# A nanobody against a VapC family toxin

The target is a VapC family toxin from a type II toxin-antitoxin system of a TACK group archaeon.

Target sequence: MLFDTRYFWAVFTTKNPEQLSKLRSILDESKNAFASTVSLYEIYKLTLSDEDRTVADLRVDSVKKEFTIVDVDPEIAEEGARISHRVKVPMADALIMATARKLRVPCATDDPHFTEVKRVWI

The site is mostly helical. One side is a hydrophobic patch (Y7, F8, V11, F12, L20, L27, F67) bordered by R24. The other runs from T54 to E66 and surrounds L58 with polar and charged residues.

Starting nanobody: QVQLQESGGGLVQAGGSLRLSCAASGSIDDLNVMGWYRQAPGKQRELVAVINDDSTRYADSVKGRFTISRDNAKNTVYLQMDSLRPEDTAVYYCNAMDAVFVIPLYWGQGTQVTVSS

The predicted pose of the binder on its target:
Amino acid sequence: MLFDTRYFWAVFTTKNPEQLSKLRSILDESKNAFASTVSLYEIYKLTLSDEDRTVADLRVDSVKKEFTIVDVDPEIAEEGARISHRVKVPMADALIMATARKLRVPCATDDPHFTEVKRVWI
Amino acid sequence: QVQLQESGGGLVQAGGSLRLSCAASGSIDDLNVMGWYRQAPGKQRELVAVINDDSTRYADSVKGRFTISRDNAKNTVYLQMDSLRPEDTAVYYCNAMDAVFVIPLYWGQGTQVTVSS
């Protein structure tokens, strides 16, 4: 399963114990947990804005430890551009969807605009 | 439920040392990751140090001066603060984090550290 940036951000910022429990169970039930390097960029950038570099390093290191990180290669970049053209989504979302399509896995997300992939609602 | 109690704060002159303690009690079986945050007046809370089993991480501003450690037999985490500076003046909070995502789940009430010139 490829986990969207919105999954990680929900995990890092939720104050609702029931939501956190649900988010953890989605990960625990996944056989193979993937994350895009695009999500690492977004997590780091958002955390620098909300917290500091020490927290940003800590969060990104935890994702690298628990998830298989997938780079944006030329195939994913080109497919992401085709997705962005078809469905008019931001570049980050298009690249994340393209990654899930290359891996042939569903995407864990709460974004209804993720129409190019099979979704596991978070 | 988990309760965290900090102690060891106080007033110290610049260049001095303090040792903070954080005693953990309650349902602590899953608490592998412990940390110290600090918040100075008018500033955002910042992560100072984290300990996870054998590994430690420090903010750049305290690296080489502060040491986090723990005593698992006492369920206590320590922050040894050496070469203290006026900029280290803050309320220091202990926390316990989720082991997987290192999310702060439980917080202590805080202990004041004041470093005078």

Positions are numbered sequentially along each chain, without an antibody numbering scheme. All structures, and all verdicts on whether a mutation strengthens, weakens or preserves binding, come from computation rather than measurement. Each variant is built on the running best and compared with it. Mutations always refer to the binder.

## The two sides of the site

R57E+F101V alters both sides. In CDR2, R57 lies against target D57 and forms a salt bridge with target D61, while F101 in CDR3 sits in the hydrophobic patch. The modelled interaction gets much weaker, and no reliable pose emerges. Glutamate would face two acids and valine would fill less of the patch, so either could be responsible.

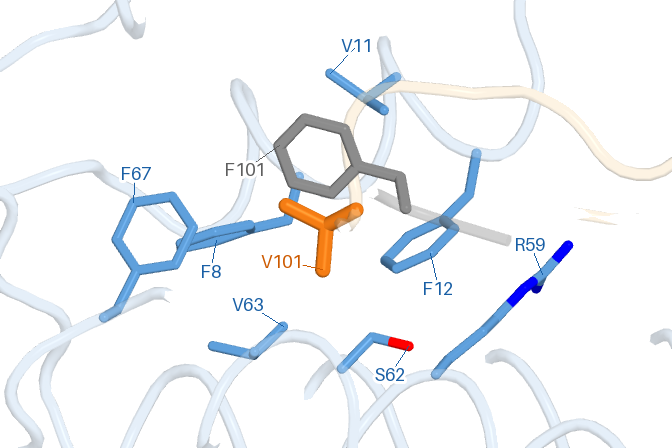
F101V near target F8, V11, F12 and F67, with the old side chain gray, the new one orange and target residues blue. These views use one predicted model apiece and draw its polar contacts as dashes; only those that persist from model to model count as bonds in the text.

N52Y+R57Y replaces an asparagine that grazes target K65, along with the same arginine. The variant comes out ahead in the prediction and becomes the running best. Y52 rests on target S62 and K65 and hydrogen bonds to E66. Y57 covers target D57, L58 and D61 and hydrogen bonds to D61. The rings probably add buried surface while their hydroxyls suit the polar surroundings, though their shares cannot be separated here.

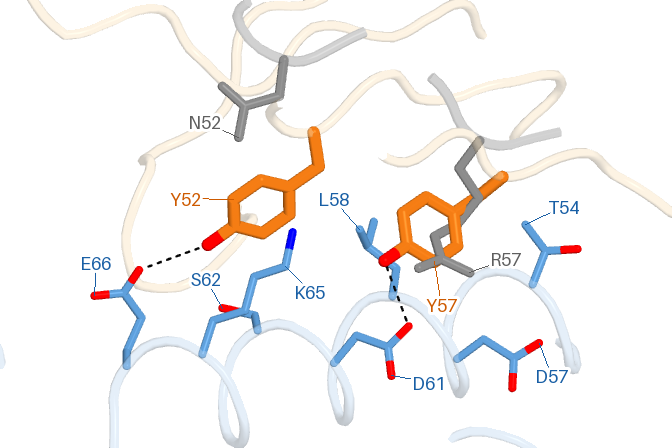
R57Y and N52Y with target D57, L58, D61, S62, K65 and E66.

Y57G+I103L removes that new ring from target D57, L58 and D61 and reshapes I103, which contacts target F12 and L20. It scores far below the running best, with no dependable placement. Losing the whole side chain at 57 is a plausible cause, but leucine may contribute.

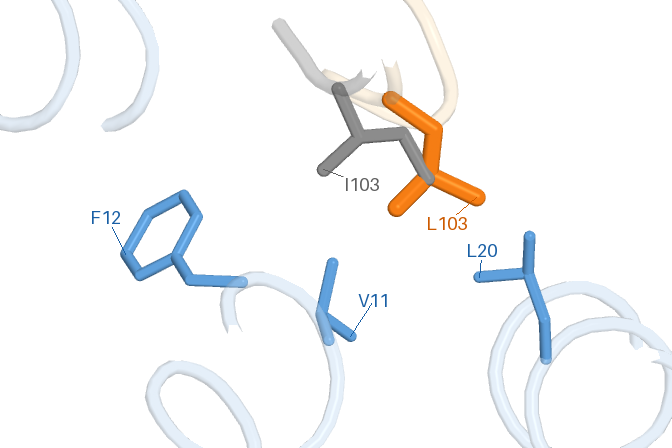
I103L overlaid on the earlier pose, beside target V11, F12 and L20.

## CDR3 and the hydrophobic patch

F101D+V102I changes neighbours: F101 touches target Y7, V11, R24 and L27, and V102 touches target L58, R59 and S62. The predicted loss is large, and the pose is uncertain. Burying a carboxylate among hydrophobic residues would be costly, and isoleucine might crowd its site.

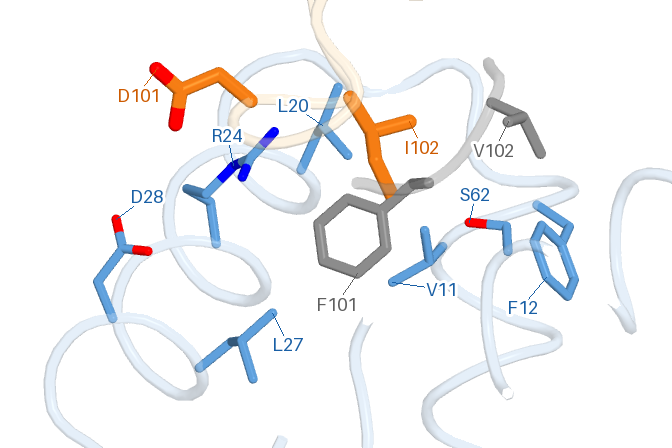
V102I and F101D overlaid on the earlier pose, with target V11, F12, R24, L27 and S62.

In M97Y+V100E, the methionine only brushes target L58, while the valine lies against target E66 and makes a backbone hydrogen bond to S62. This variant falls far behind in the prediction and finds no convincing pose. Repulsion between the new glutamate and target E66 is one possible reason, and the bulk of Y97 is another.

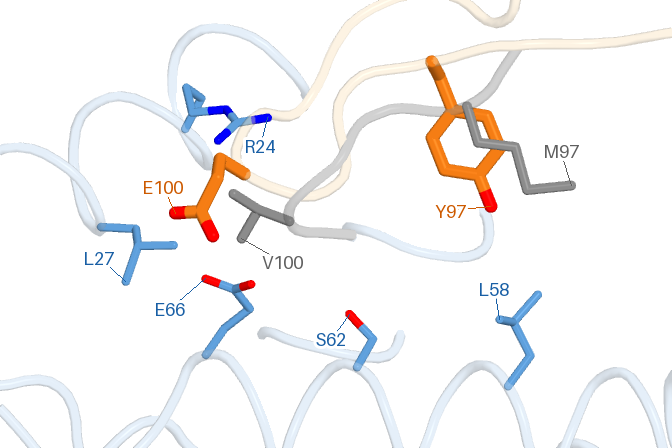
V100E and M97Y overlaid on the earlier pose, near target R24, L58, S62 and E66.

F101N+I103R replaces the ring on target Y7, V11, R24 and L27 and the isoleucine on target F12 and L20. The modelled interaction weakens sharply, leaving the placement unresolved. Both new side chains are polar and probably make poor partners for this greasy surface.

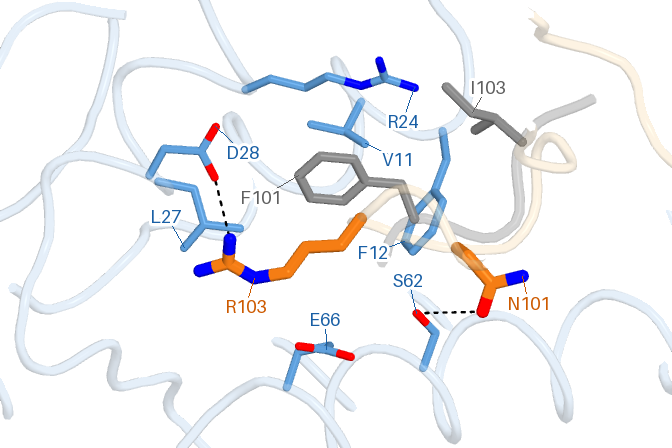
F101N and I103R with target V11, F12, R24 and L27.

V50Y+S55D+V100Q involves V50 on target L58, S55 at the fringe of target K65, and V100 by target S62 and E66. It scores far below the running best and yields no trustworthy complex. Tyrosine may be too large at 50, or position 100 may prefer a compact nonpolar residue, but neither idea is tested alone.

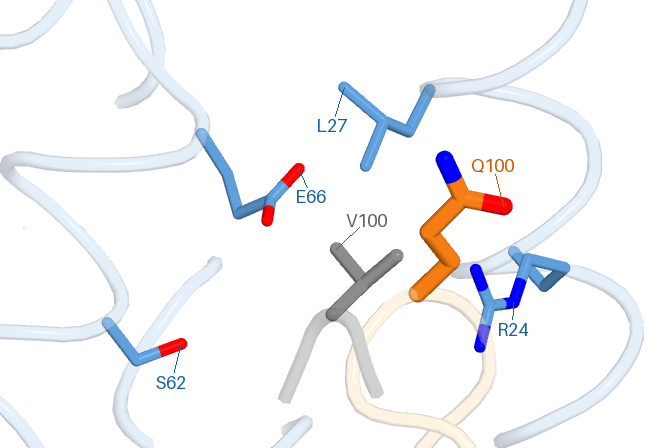
V100Q overlaid on the earlier pose, near target R24, L27, S62 and E66.

V102A+I103V+L105V shortens three side chains. V102 meets target L58, R59 and S62, I103 meets target F12 and L20, and L105 has no consistent partner. The result is a large predicted gain, and all three mutations are carried forward. A102 touches only target L58, V103 keeps F12 and L20, and V105 skims L20. Binder Y52 gains contact with target L58, D98 with R24, and F101 with F8, although the hydrogen bonds from Y52 and V100 disappear. Less bulk may let the loop seat better, but no single mutation can be credited.

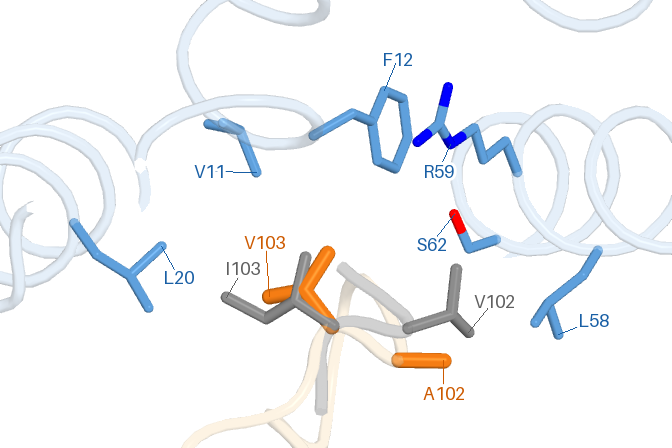
I103V and V102A with target F12, L20, L58, R59 and S62.

## CDR2 and the helix around target L58

Y57V replaces the ring that lies on target D57 and L58 and hydrogen bonds to D61. It comes out behind in the prediction. Valine barely reaches target T54 and L58, and the salt bridge between binder D53 and target K65 is lost. The short side chain apparently cannot span this surface.

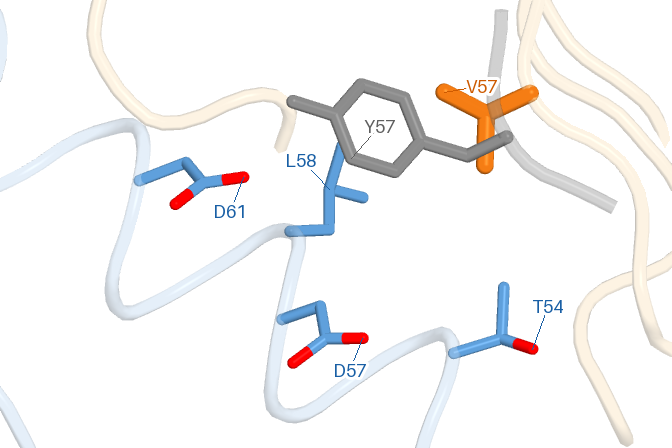
Y57V with target T54, D57, L58 and D61.

Y57R exchanges the same tyrosine, with the same contacts, for the starting residue. The modelled interaction gets much weaker. Arginine forms salt bridges with target D57 and D61 but does not cover L58, and binder Y52 leaves target S62. Exposed charge pairs seem a poor substitute for the ring, which supports a role for Y57 in the earlier gain.

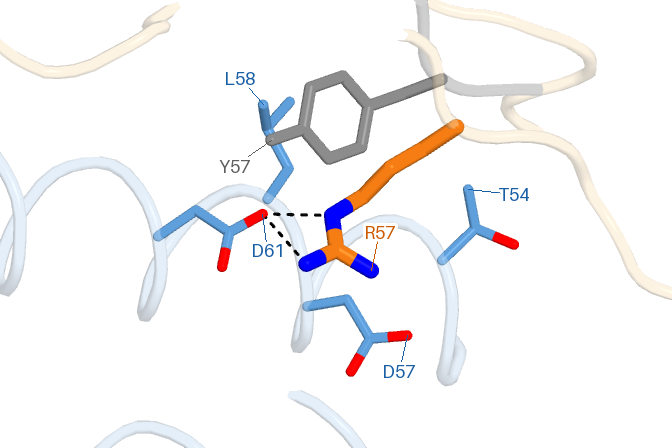
Y57R beside target T54, D57, L58 and D61.

Y58L+V103L changes binder Y58, whose backbone hydrogen bonds to target T54, and V103, which rests on target F12 and L20. The predicted loss is large. The backbone bond survives, and L103 even adds target V11, so the contacts do not explain the result.

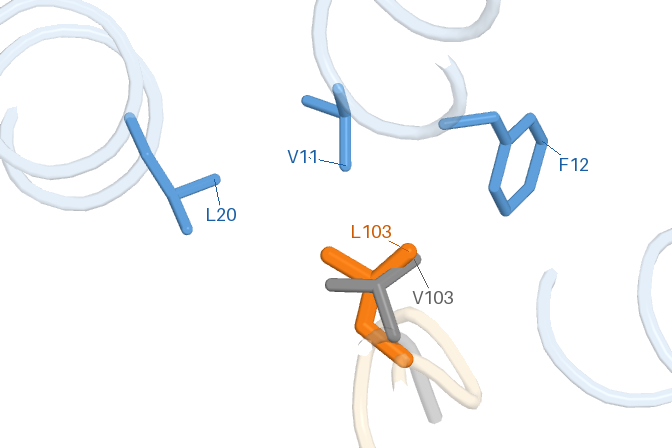
V103L with target V11, F12 and L20.

## CDR3 near target R24 and S62

A99E replaces an alanine that hardly touches target R24. It scores above the running best and takes its place. The glutamate also makes only glancing contact with R24. Longer-range attraction is conceivable, but no new contact accounts for the gain.

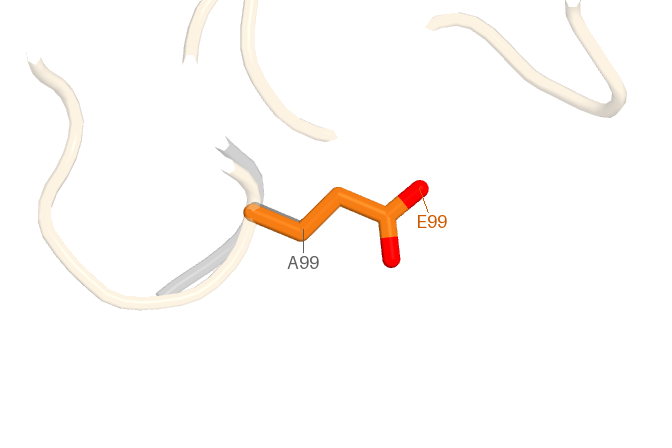
A99E, with no target residue close enough to be drawn.

Y52Q+D98W replaces the ring on target L58, S62 and K65 and the aspartate that forms a salt bridge with target R24. The variant lands far behind in the prediction. W98 spreads over target V11, L20, R24 and L27, but the pose shifts, Q52 only grazes K65, and binder D53 loses its salt bridge. The added hydrophobic contact probably cannot repay the disruption.

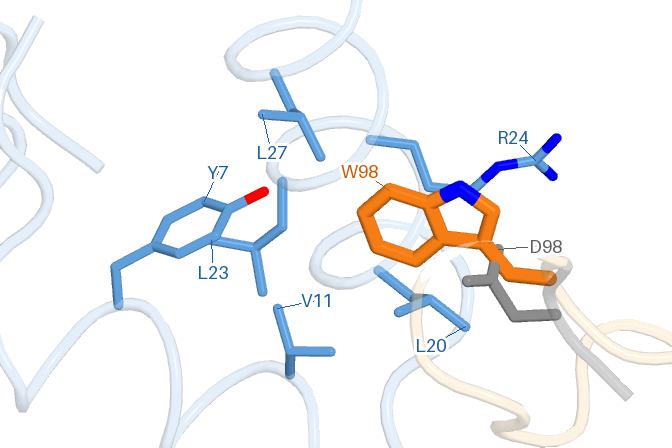
D98W among target Y7, V11, L20, L23, R24 and L27.

A102S adds a hydroxyl to the alanine lying against target L58. The modelled interaction becomes far weaker. Serine keeps that contact and hydrogen bonds to target S62, yet binder Y52 loses both L58 and S62. Even a small polar group here appears to disturb the neighbouring packing.

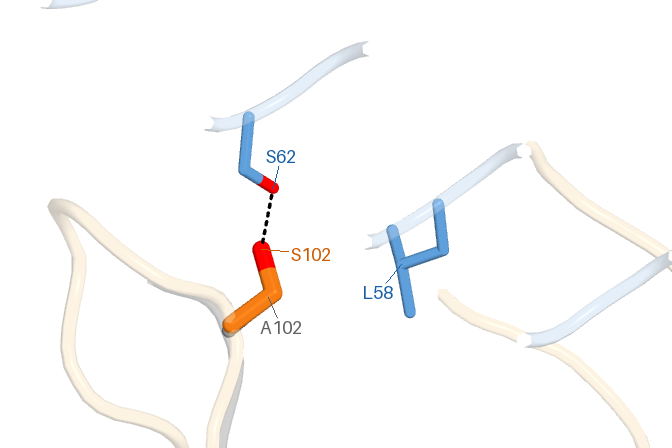
A102S with target L58 and S62.

## Charge and shape along the T54–E66 helix

D53G+Y57R removes the aspartate paired with target K65 and the tyrosine on target D57, L58 and D61. It scores far below the running best. Glycine makes no lasting contact. Arginine touches target T54 and L58 and pairs with D61, but binder V50 and Y52 come away from L58. Since Y57R alone already brings a large predicted loss, the cost of D53G is unclear.

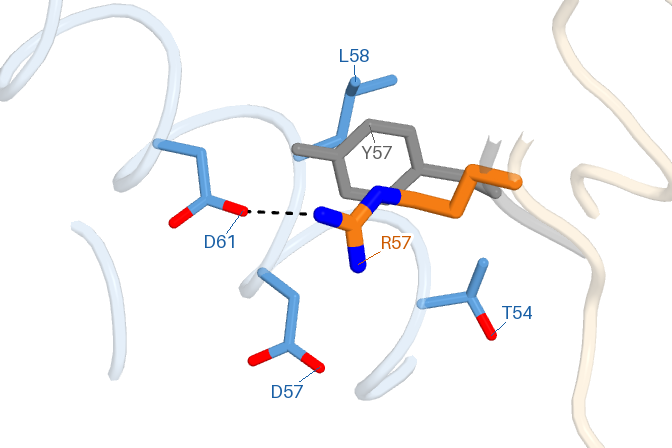
Y57R near target T54, D57, L58 and D61.

Y57L puts an aliphatic side chain in place of the ring that covers those same three residues and hydrogen bonds to target D61. The predicted loss is large. Leucine retains only target L58, and binder Y52 loses its packing on L58, S62 and K65. Hydrophobicity alone seems insufficient, though the contacts do not fully explain why leucine costs more than valine.

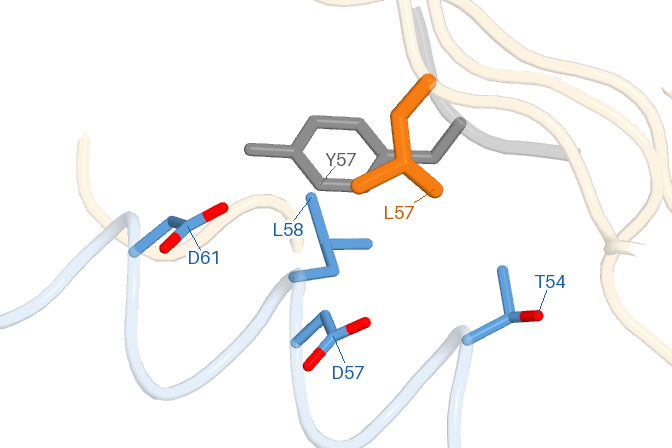
Y57L with target T54, D57, L58 and D61.

D98E+E99Y lengthens the acid paired with target R24 and replaces the glutamate at that arginine's fringe. It comes out far behind in the prediction. E98 has no stable partner, Y99 lies against target E66, and binder V100 leaves R24. The loop appears to lose its hold on the arginine, through either mutation or both.

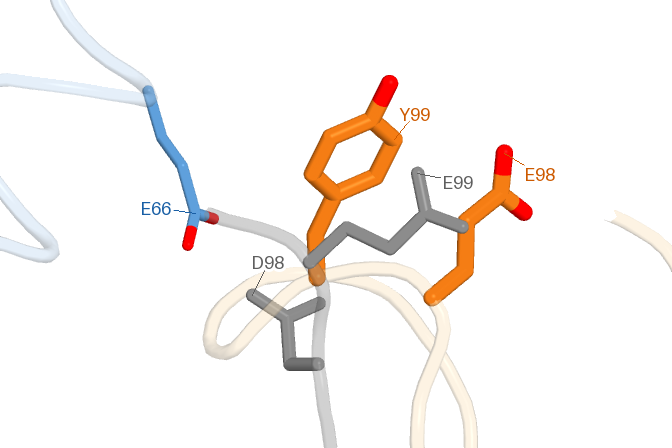
D98E and E99Y near target E66, with the old binder overlaid on the new pose.

## What the target wants

The best design overall carries N52Y+R57Y+A99E+V102A+I103V+L105V. It scores far above the start, with a confidently predicted interface.

Final sequence: QVQLQESGGGLVQAGGSLRLSCAASGSIDDLNVMGWYRQAPGKQRELVAVIYDDSTYYADSVKGRFTISRDNAKNTVYLQMDSLRPEDTAVYYCNAMDEVFAVPVYWGQGTQVTVSS

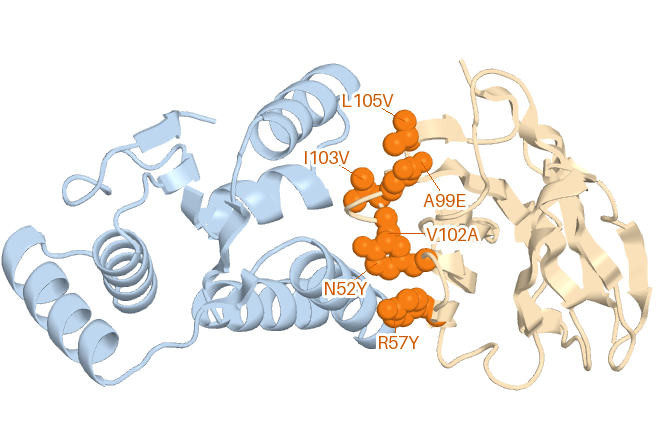
The final complex, with the target pale blue, the binder pale orange and side chains that differ from the start as orange spheres.

On the hydrophobic patch, the predictions favor an aromatic F101 flanked by compact nonpolar V100, A102 and V103. Binder D98 pairs with target R24, and glutamate is preferred to alanine at 99.

Along the T54–E66 helix, they favor tyrosines at 52 and 57, which join V50 and A102 around target L58, with Y57 also hydrogen bonding to D61. Binder D53 pairs with target K65, the backbone of Y58 bonds to target T54, and framework L47 rests on target V55.

The clearest things to avoid are arginine or aliphatic residues at 57 and serine at 102. Polar residues at 100, 101 and 103 and replacements for D98 also look unfavorable, though they appear only in combinations. In these models, an added hydrogen bond or salt bridge does not pay when it displaces the surrounding packing.